# Designing a minibinder against phosphoenolpyruvate protein kinase

The target is a phosphoenolpyruvate protein kinase from Alphaproteobacteria, possibly just one domain of it.

Target sequence: MKTFLHIARQPSVRNRALRVALVVGTVFFTINYADKLLAGTLTHSELIKAMVSYCVPFCVSTYSSVLAIMERDSV

Starting minibinder sequence: PHHVTSFLSHELHEKQRELARKRRERAEIVARARAQGPSPEAEAQERAALAEIDELNEQVEFLMAMLALIFIANN

Predicted structure:
């Protein structure tokens, strides 16, 4: 846990995770919710799902980047 | 409903195999340098291998994020 947190806090990991989350989450949001947003029919439930669709890529990218750095350092 | 996930899973698996091959290549470069001493050629080879590993890891991160969101959307 301590090693994971030290690596995950690095700016390079955080910035990549943010970029992945923004790109993937925005594409997903546009495909699934853009029509409802423009029509003004977006519900609370759909807003929560949209927020999750940004959080999931962020977590995936953070986890993957930490593992990659651990592999890199073990050589 | 699973043809997109099948395609993305295939691409993910291919990229992970390429990543493993490139990590082995870098490990061989590092081992040779430890045995023979550093040289400009060995440093250039490791730098190129690290750049390819970074590109492959980013591609893997995008693929994993897309798959995770698709599974969430379908469930």
């Amino acid at each position: 846990m301590k090693t994971f947190l030290h690596i995950a806090r690095q700016p390079s990991v955080r910035n990549r995770a943010l970029r992945v989350a923004l790109v993937v989450g925005t594409v997903f949001f546009t495909i699934n919710y853009a029509d409802k947003l423009l029509a003004g029919t977006l519900t609370h439930s759909e807003l929560i799902k949209a927020m999750v669709s940004y959080c999931v890529p962020f977590c995936v990218s953070t986890y993957s980047s930490v593992l990659a750095i651990m592999e890199r350092d073990s050589v | 409903p699973h043809h997109v996930t099948s395609f993305l899973s295939h691409e993910l698996h291919e990229k992970q195999r390429e990543l493993a091959r490139k990590r082995r290549e870098r490990a061989e470069i590092v081992a040779r340098a430890r045995a023979q001493g550093p040289s400009p050629e060995a440093e250039a080879q490791e730098r190129a291998a690290l750049a390819e590993i970074d590109e492959l890891n980013e591609q893997v991160e995008f693929l994993m994020a897309m798959l995770a969101l698709i599974f969430i959307a379908n469930n």

The site is largely helical. The target's Val20, Val24, Phe28, Val56, Pro57 and Val60 form a hydrophobic patch, met by the binder's second helix. The binder's first helix lies against the target's Glu71, Arg72 and Val75.

All structures and binding effects here are computed predictions, not experimental findings. Every mutation is in the binder, and each variant is compared with the parent sequence, the best design so far.

## F62L+I72V

The binder's Phe62 rests on the target's Val20, Val23 and Val24, and its Ile72 on the target's Val56. What happens when both shrink?

Predicted affinity falls, and no reliable binding pose emerges. Less hydrophobic surface may be covered, though either mutation could be responsible.

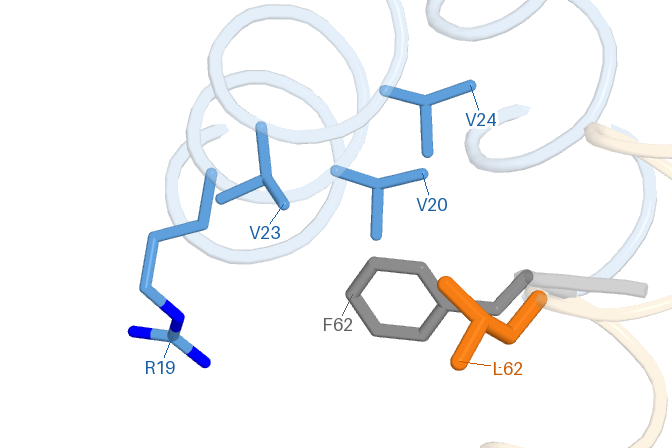
F62L beside the target's Val20, Val23 and Val24, with the old side chain gray, the new one orange and target residues blue. These views use one predicted model apiece and draw its polar contacts as dashes; the text counts only contacts that most of the models share.

## F71H+I72V

The binder's Phe71 has no steady partner, while its Ile72 meets the target's Val56. How does histidine at 71 go with valine at 72?

Predicted affinity rises, making this the parent sequence. His71 also lacks a partner, Val72 only grazes the target's Val52 and Val56, and the binder's Glu61 loses its salt bridge to the target's Arg16. These contacts don't explain the gain. Since I72V is tolerated here, F62L probably caused the earlier fall.

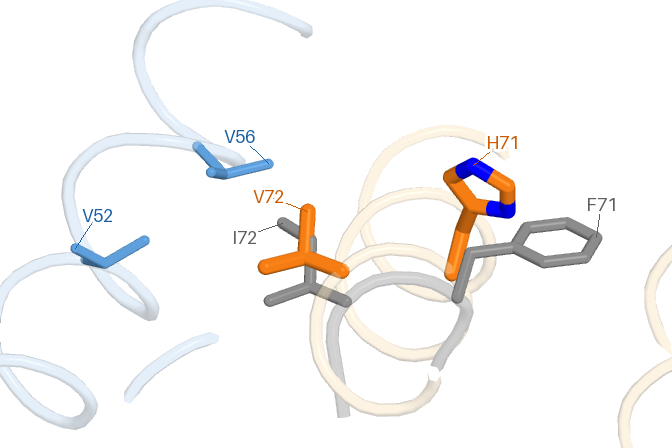
F71H+I72V near the target's Val52 and Val56.

## E14R+A65I

The binder's Glu14 makes no steady contact, and its Ala65 lies against the target's Val24 and Pro57. What do a charge reversal and a larger hydrophobic side chain bring?

A rise in predicted affinity carries both mutations forward. Arg14 has no steady partner, while Ile65 meets the target's Pro57 and Val60. The binder's Glu61 regains the target's Arg16 and its Val72 reaches the target's Lys49, although the binder's Asp54 and Glu58 lose salt bridges. Isoleucine may fill the patch better, but its contribution isn't isolated.

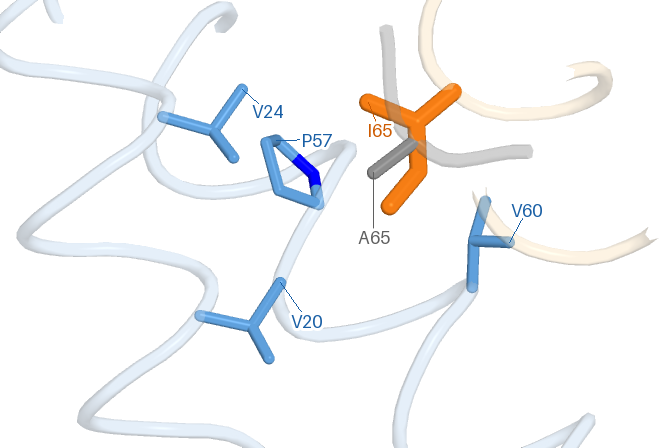
A65I among the target's Val20, Val24, Pro57 and Val60.

## R23Q+A27G

The binder's Arg23 forms a salt bridge with the target's Glu71, and its Ala27 brushes the target's Val75. How do glutamine and glycine compare?

Predicted affinity falls sharply, with no dependable pose. The charge pair is no longer possible, but a likelier problem may be glycine, which tends to destabilize helices.

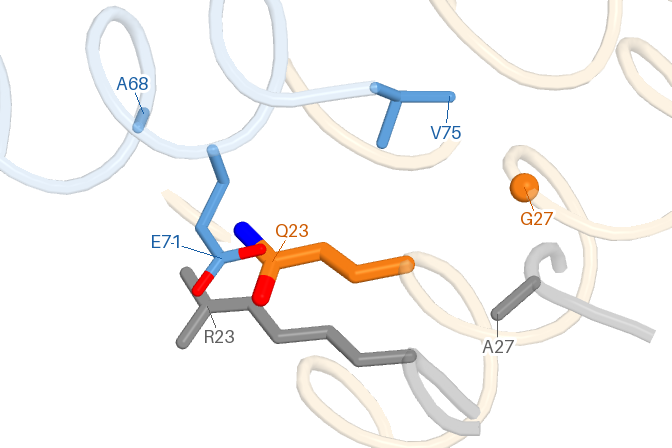
R23Q+A27G near the target's Ala68, Glu71 and Val75.

## E58A+L69I

The binder's Glu58 skims the target's Arg16, while its Leu69 nestles among the target's Phe28, Ser53, Val56 and Pro57. What follows from trimming one and reshaping the other?

The result is a steep fall in predicted affinity and an uncertain pose. Isoleucine branches closer to the backbone than leucine and may fit this pocket poorly, though E58A could contribute.

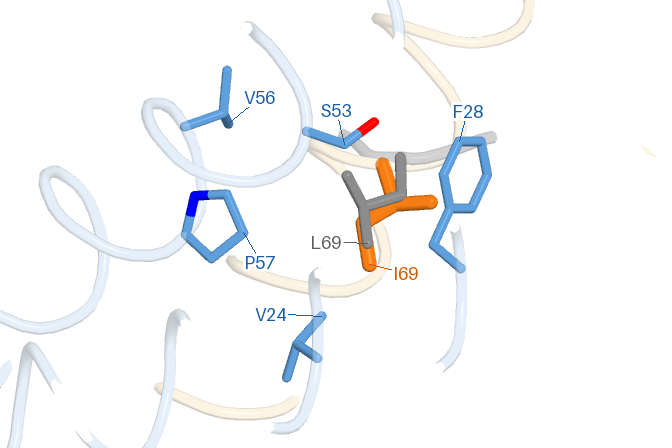
L69I among the target's Val24, Phe28, Ser53, Val56 and Pro57.

## I65V+A73S

The binder's Ile65 contacts the target's Pro57 and Val60, and its Ala73 the target's Phe28. What do a lost methyl group and an added hydroxyl do?

Predicted affinity falls a long way, and the binder has no clear placement. Valine may fit less snugly, or serine may be too polar beside the aromatic ring.

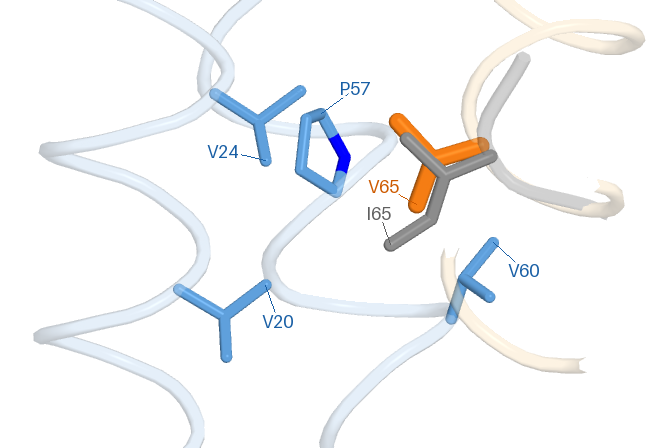
I65V beside the target's Val20, Val24, Pro57 and Val60.

## L50E+N75Y

The binder's Leu50 leans on the target's Arg72, and the backbone of its terminal Asn75 hydrogen-bonds to the target's Lys49. How do glutamate and tyrosine fare?

They bring a large fall in predicted affinity, without a trustworthy pose. Glutamate could pair with arginine, but leucine's nonpolar contact may matter more. Tyrosine's bulk is another possible cause.

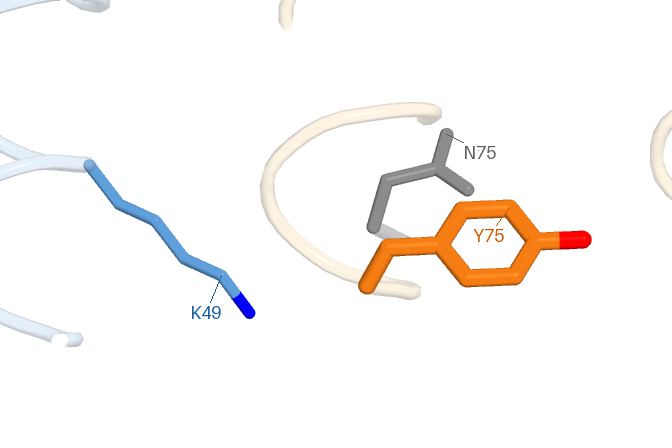
N75Y beside the target's Lys49.

## D54N+V72L

The binder's Asp54 lightly touches the target's Arg72, and its Val72 sits against the target's Lys49. What if one loses its charge and the other grows?

Predicted affinity falls heavily, leaving the pose unresolved. Asparagine may weaken attraction to the arginine, or leucine may have the wrong shape.

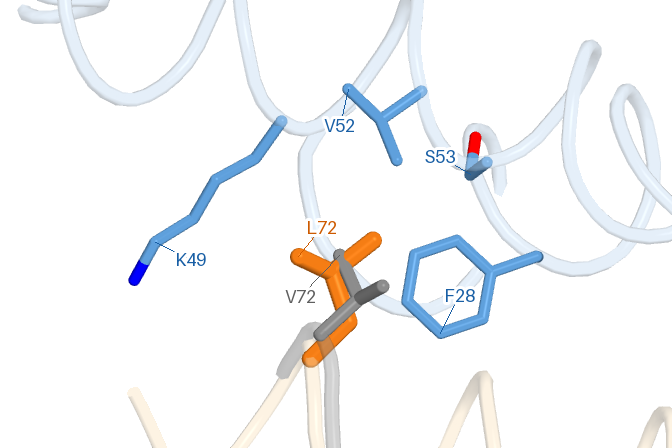
V72L near the target's Phe28, Lys49, Val52 and Ser53.

## D54Y+N75D

The binder's Asp54 grazes the target's Arg72, and its Asn75 backbone bonds to the target's Lys49. What comes of a ring at 54 and an acid at 75?

Again predicted affinity falls far, and no convincing pose appears. Any attraction between the new aspartate and the lysine seems insufficient, and tyrosine may crowd the interface.

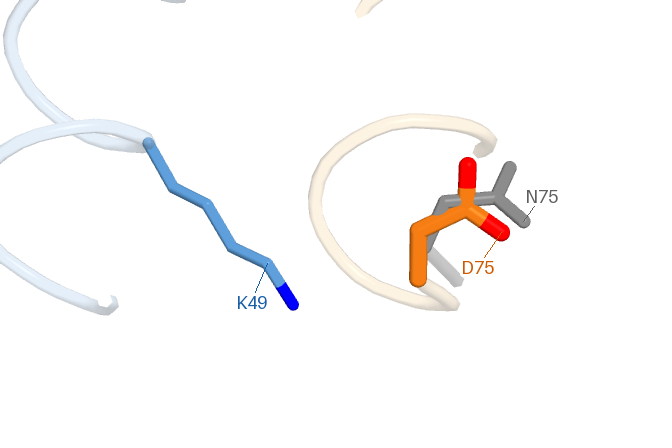
N75D beside the target's Lys49.

## R34M+L69V

The binder's Arg34 hydrogen-bonds to the backbone of the target's Val75, and its Leu69 occupies the pocket beside the target's Phe28. How do methionine and valine serve?

The fall in predicted affinity is large and the pose unreliable. Methionine cannot donate that hydrogen bond, and valine, like isoleucine, may lack leucine's reach.

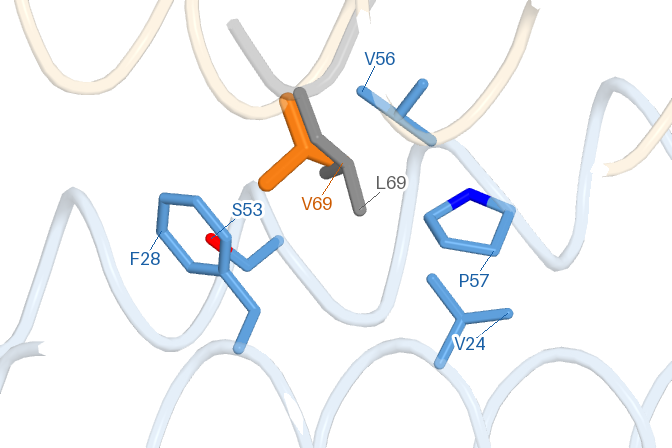
L69V among the target's Val24, Phe28, Ser53, Val56 and Pro57.

## E61Y+I65V

The binder's Glu61 pairs with the target's Arg16, hydrogen-bonds to its Ser61 and touches its Ser64. The binder's Ile65 meets the target's Pro57 and Val60. What happens with tyrosine and valine?

Predicted affinity falls steeply, with no settled pose. Losing the salt bridge is a plausible cause, although I65V has now appeared in two large falls.

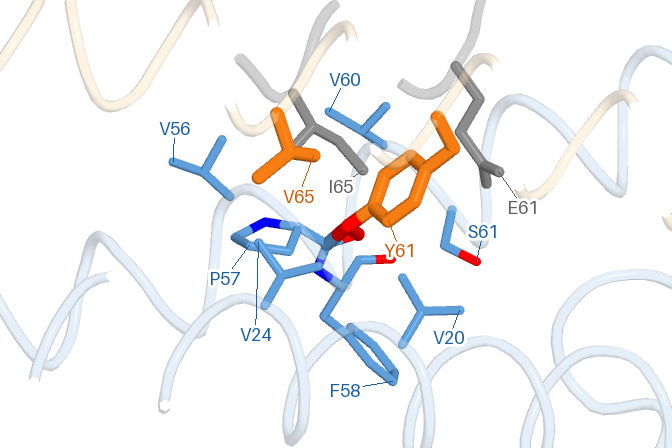
E61Y+I65V near the target's Val24, Pro57, Val60 and Ser61.

## R23A+N75D

The binder's Arg23 pairs with the target's Glu71, and its Asn75 backbone with the target's Lys49. How does the design respond to alanine and aspartate?

It shows a marked fall in predicted affinity and no credible pose. Alanine may be too short to reach the glutamate, but the recurring N75D is equally suspect.

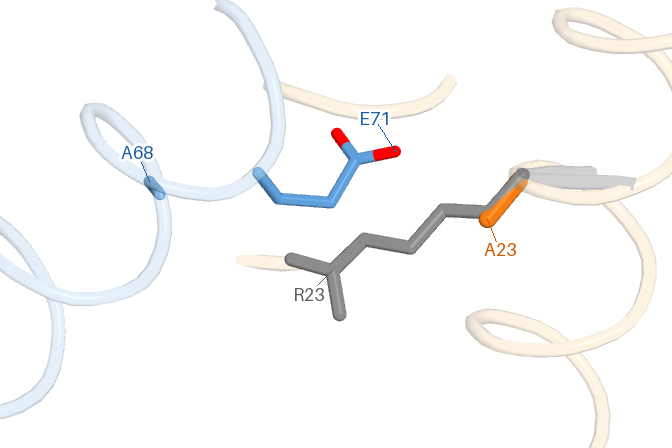
R23A near the target's Ala68 and Glu71, with the variant laid onto the parent's pose.

## N57M+L69Q

The binder's Asn57 brushes the target's Ser64 and Ala68, while its Leu69 fills the pocket by the target's Phe28. What if the first turns nonpolar and the second polar?

Predicted affinity falls greatly. Met57 meets the target's Leu67 and Ala68, and Gln69 contacts the target's Val24, Phe28 and Pro57 while hydrogen-bonding to its Ser53. The binder's Arg26 and Leu50 let go of the target's Arg72. The new hydrogen bonds may not repay the cost of burying a polar amide.

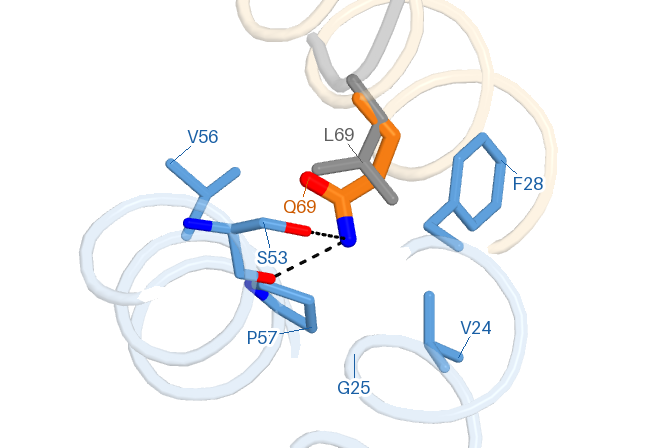
L69Q among the target's Val24, Phe28, Ser53, Val56 and Pro57.

## R34L+V72L

The binder's Arg34 bonds to the target's Val75 backbone, and its Val72 touches the target's Lys49. How does leucine suit these positions?

Predicted affinity falls sharply, and the pose is undetermined. Like methionine, leucine at 34 gives up the hydrogen bond, but V72L could also account for the result.

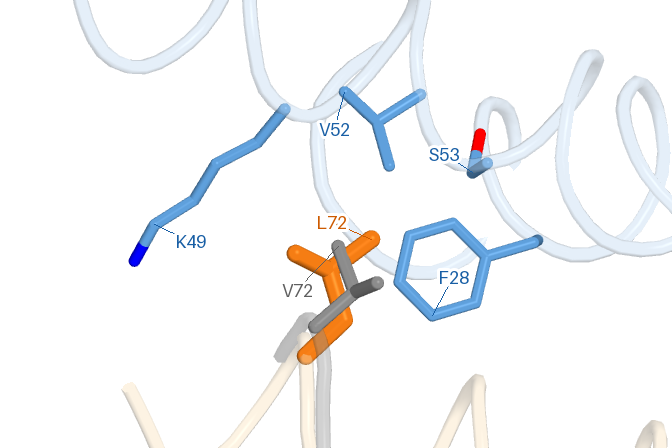
V72L beside the target's Phe28, Lys49, Val52 and Ser53.

## R14E+V72L

The binder's Arg14 has no steady partner, and its Val72 rests on the target's Lys49. What does restoring glutamate do alongside leucine at 72?

A large fall in predicted affinity follows. Glu14 still has no partner. Leu72 spreads across the target's Phe28, Lys49, Val52 and Ser53, while the binder's Leu69 loses the target's Pro57. Leucine at 72 may nudge that neighbor out of place, though the charge reversal could matter too.

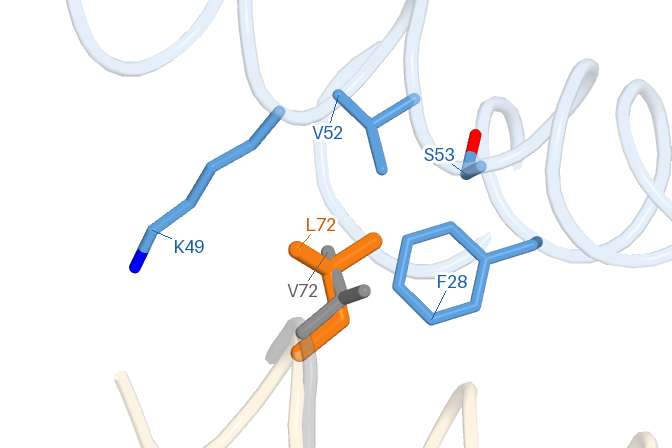
V72L among the target's Phe28, Lys49, Val52 and Ser53.

## R23Q+A42L

The binder's Arg23 forms its salt bridge with the target's Glu71, while its Ala42 makes no steady contact. What do glutamine and leucine yield?

Predicted affinity rises, and both mutations are kept. Gln23 still lies against the target's Glu71, and Leu42 has no steady partner, so the contacts leave the gain unexplained. The salt bridge appears dispensable, pointing to A27G as the likelier problem in R23Q+A27G.

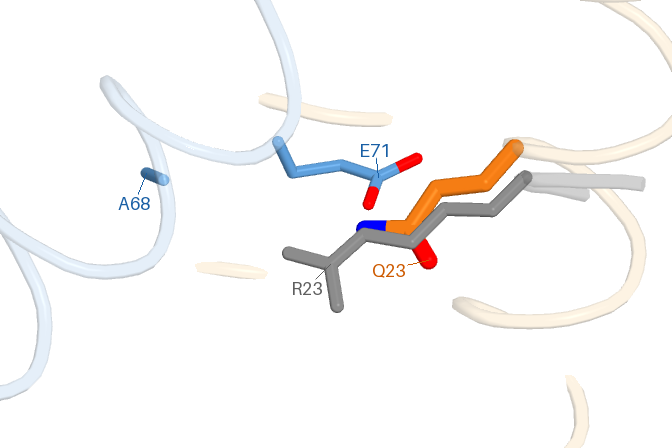
R23Q near the target's Ala68 and Glu71.

## What this target wants

The best design carries E14R+R23Q+A42L+A65I+F71H+I72V. Its predicted affinity is far above the start's, and its interface is modelled with confidence.

Final sequence: PHHVTSFLSHELHRKQRELARKQRERAEIVARARAQGPSPELEAQERAALAEIDELNEQVEFLMIMLALIHVANN

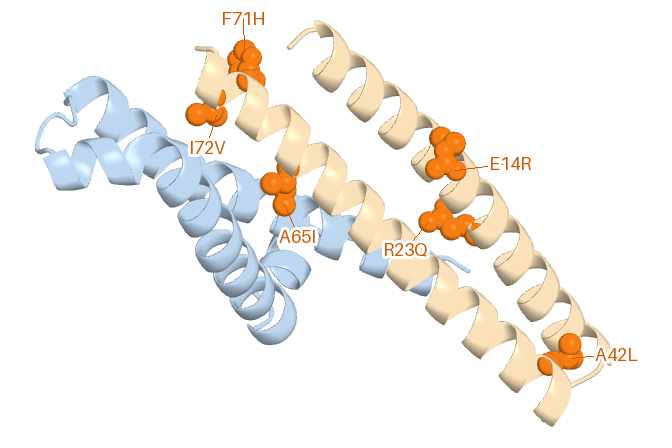
The final complex, with the target pale blue, the binder pale orange and side chains that differ from the start as orange spheres.

The predictions favor a closely fitted hydrophobic face on the binder's second helix: Met64, Ile65, Leu69 and Ala73 cover the target's Val60, Pro57, Val56 and Phe28, with a compact Val72 beside the target's Lys49.

Around that face, they favor an acidic binder Glu61 for the target's Arg16, a nonpolar Leu50 for its Arg72, and Asn75 near its Lys49. The binder's Arg26 and Arg34 donate hydrogen bonds to the target's backbone at Arg72 and Val75, while binder position 23 needs no charge.

Because mutations came in pairs, the warnings are tentative. The predictions disfavor replacing the binder's Leu69, Arg34, Asp54 or Asn75, shrinking its Phe62 or Ile65, putting leucine at 72, and placing glycine at 27.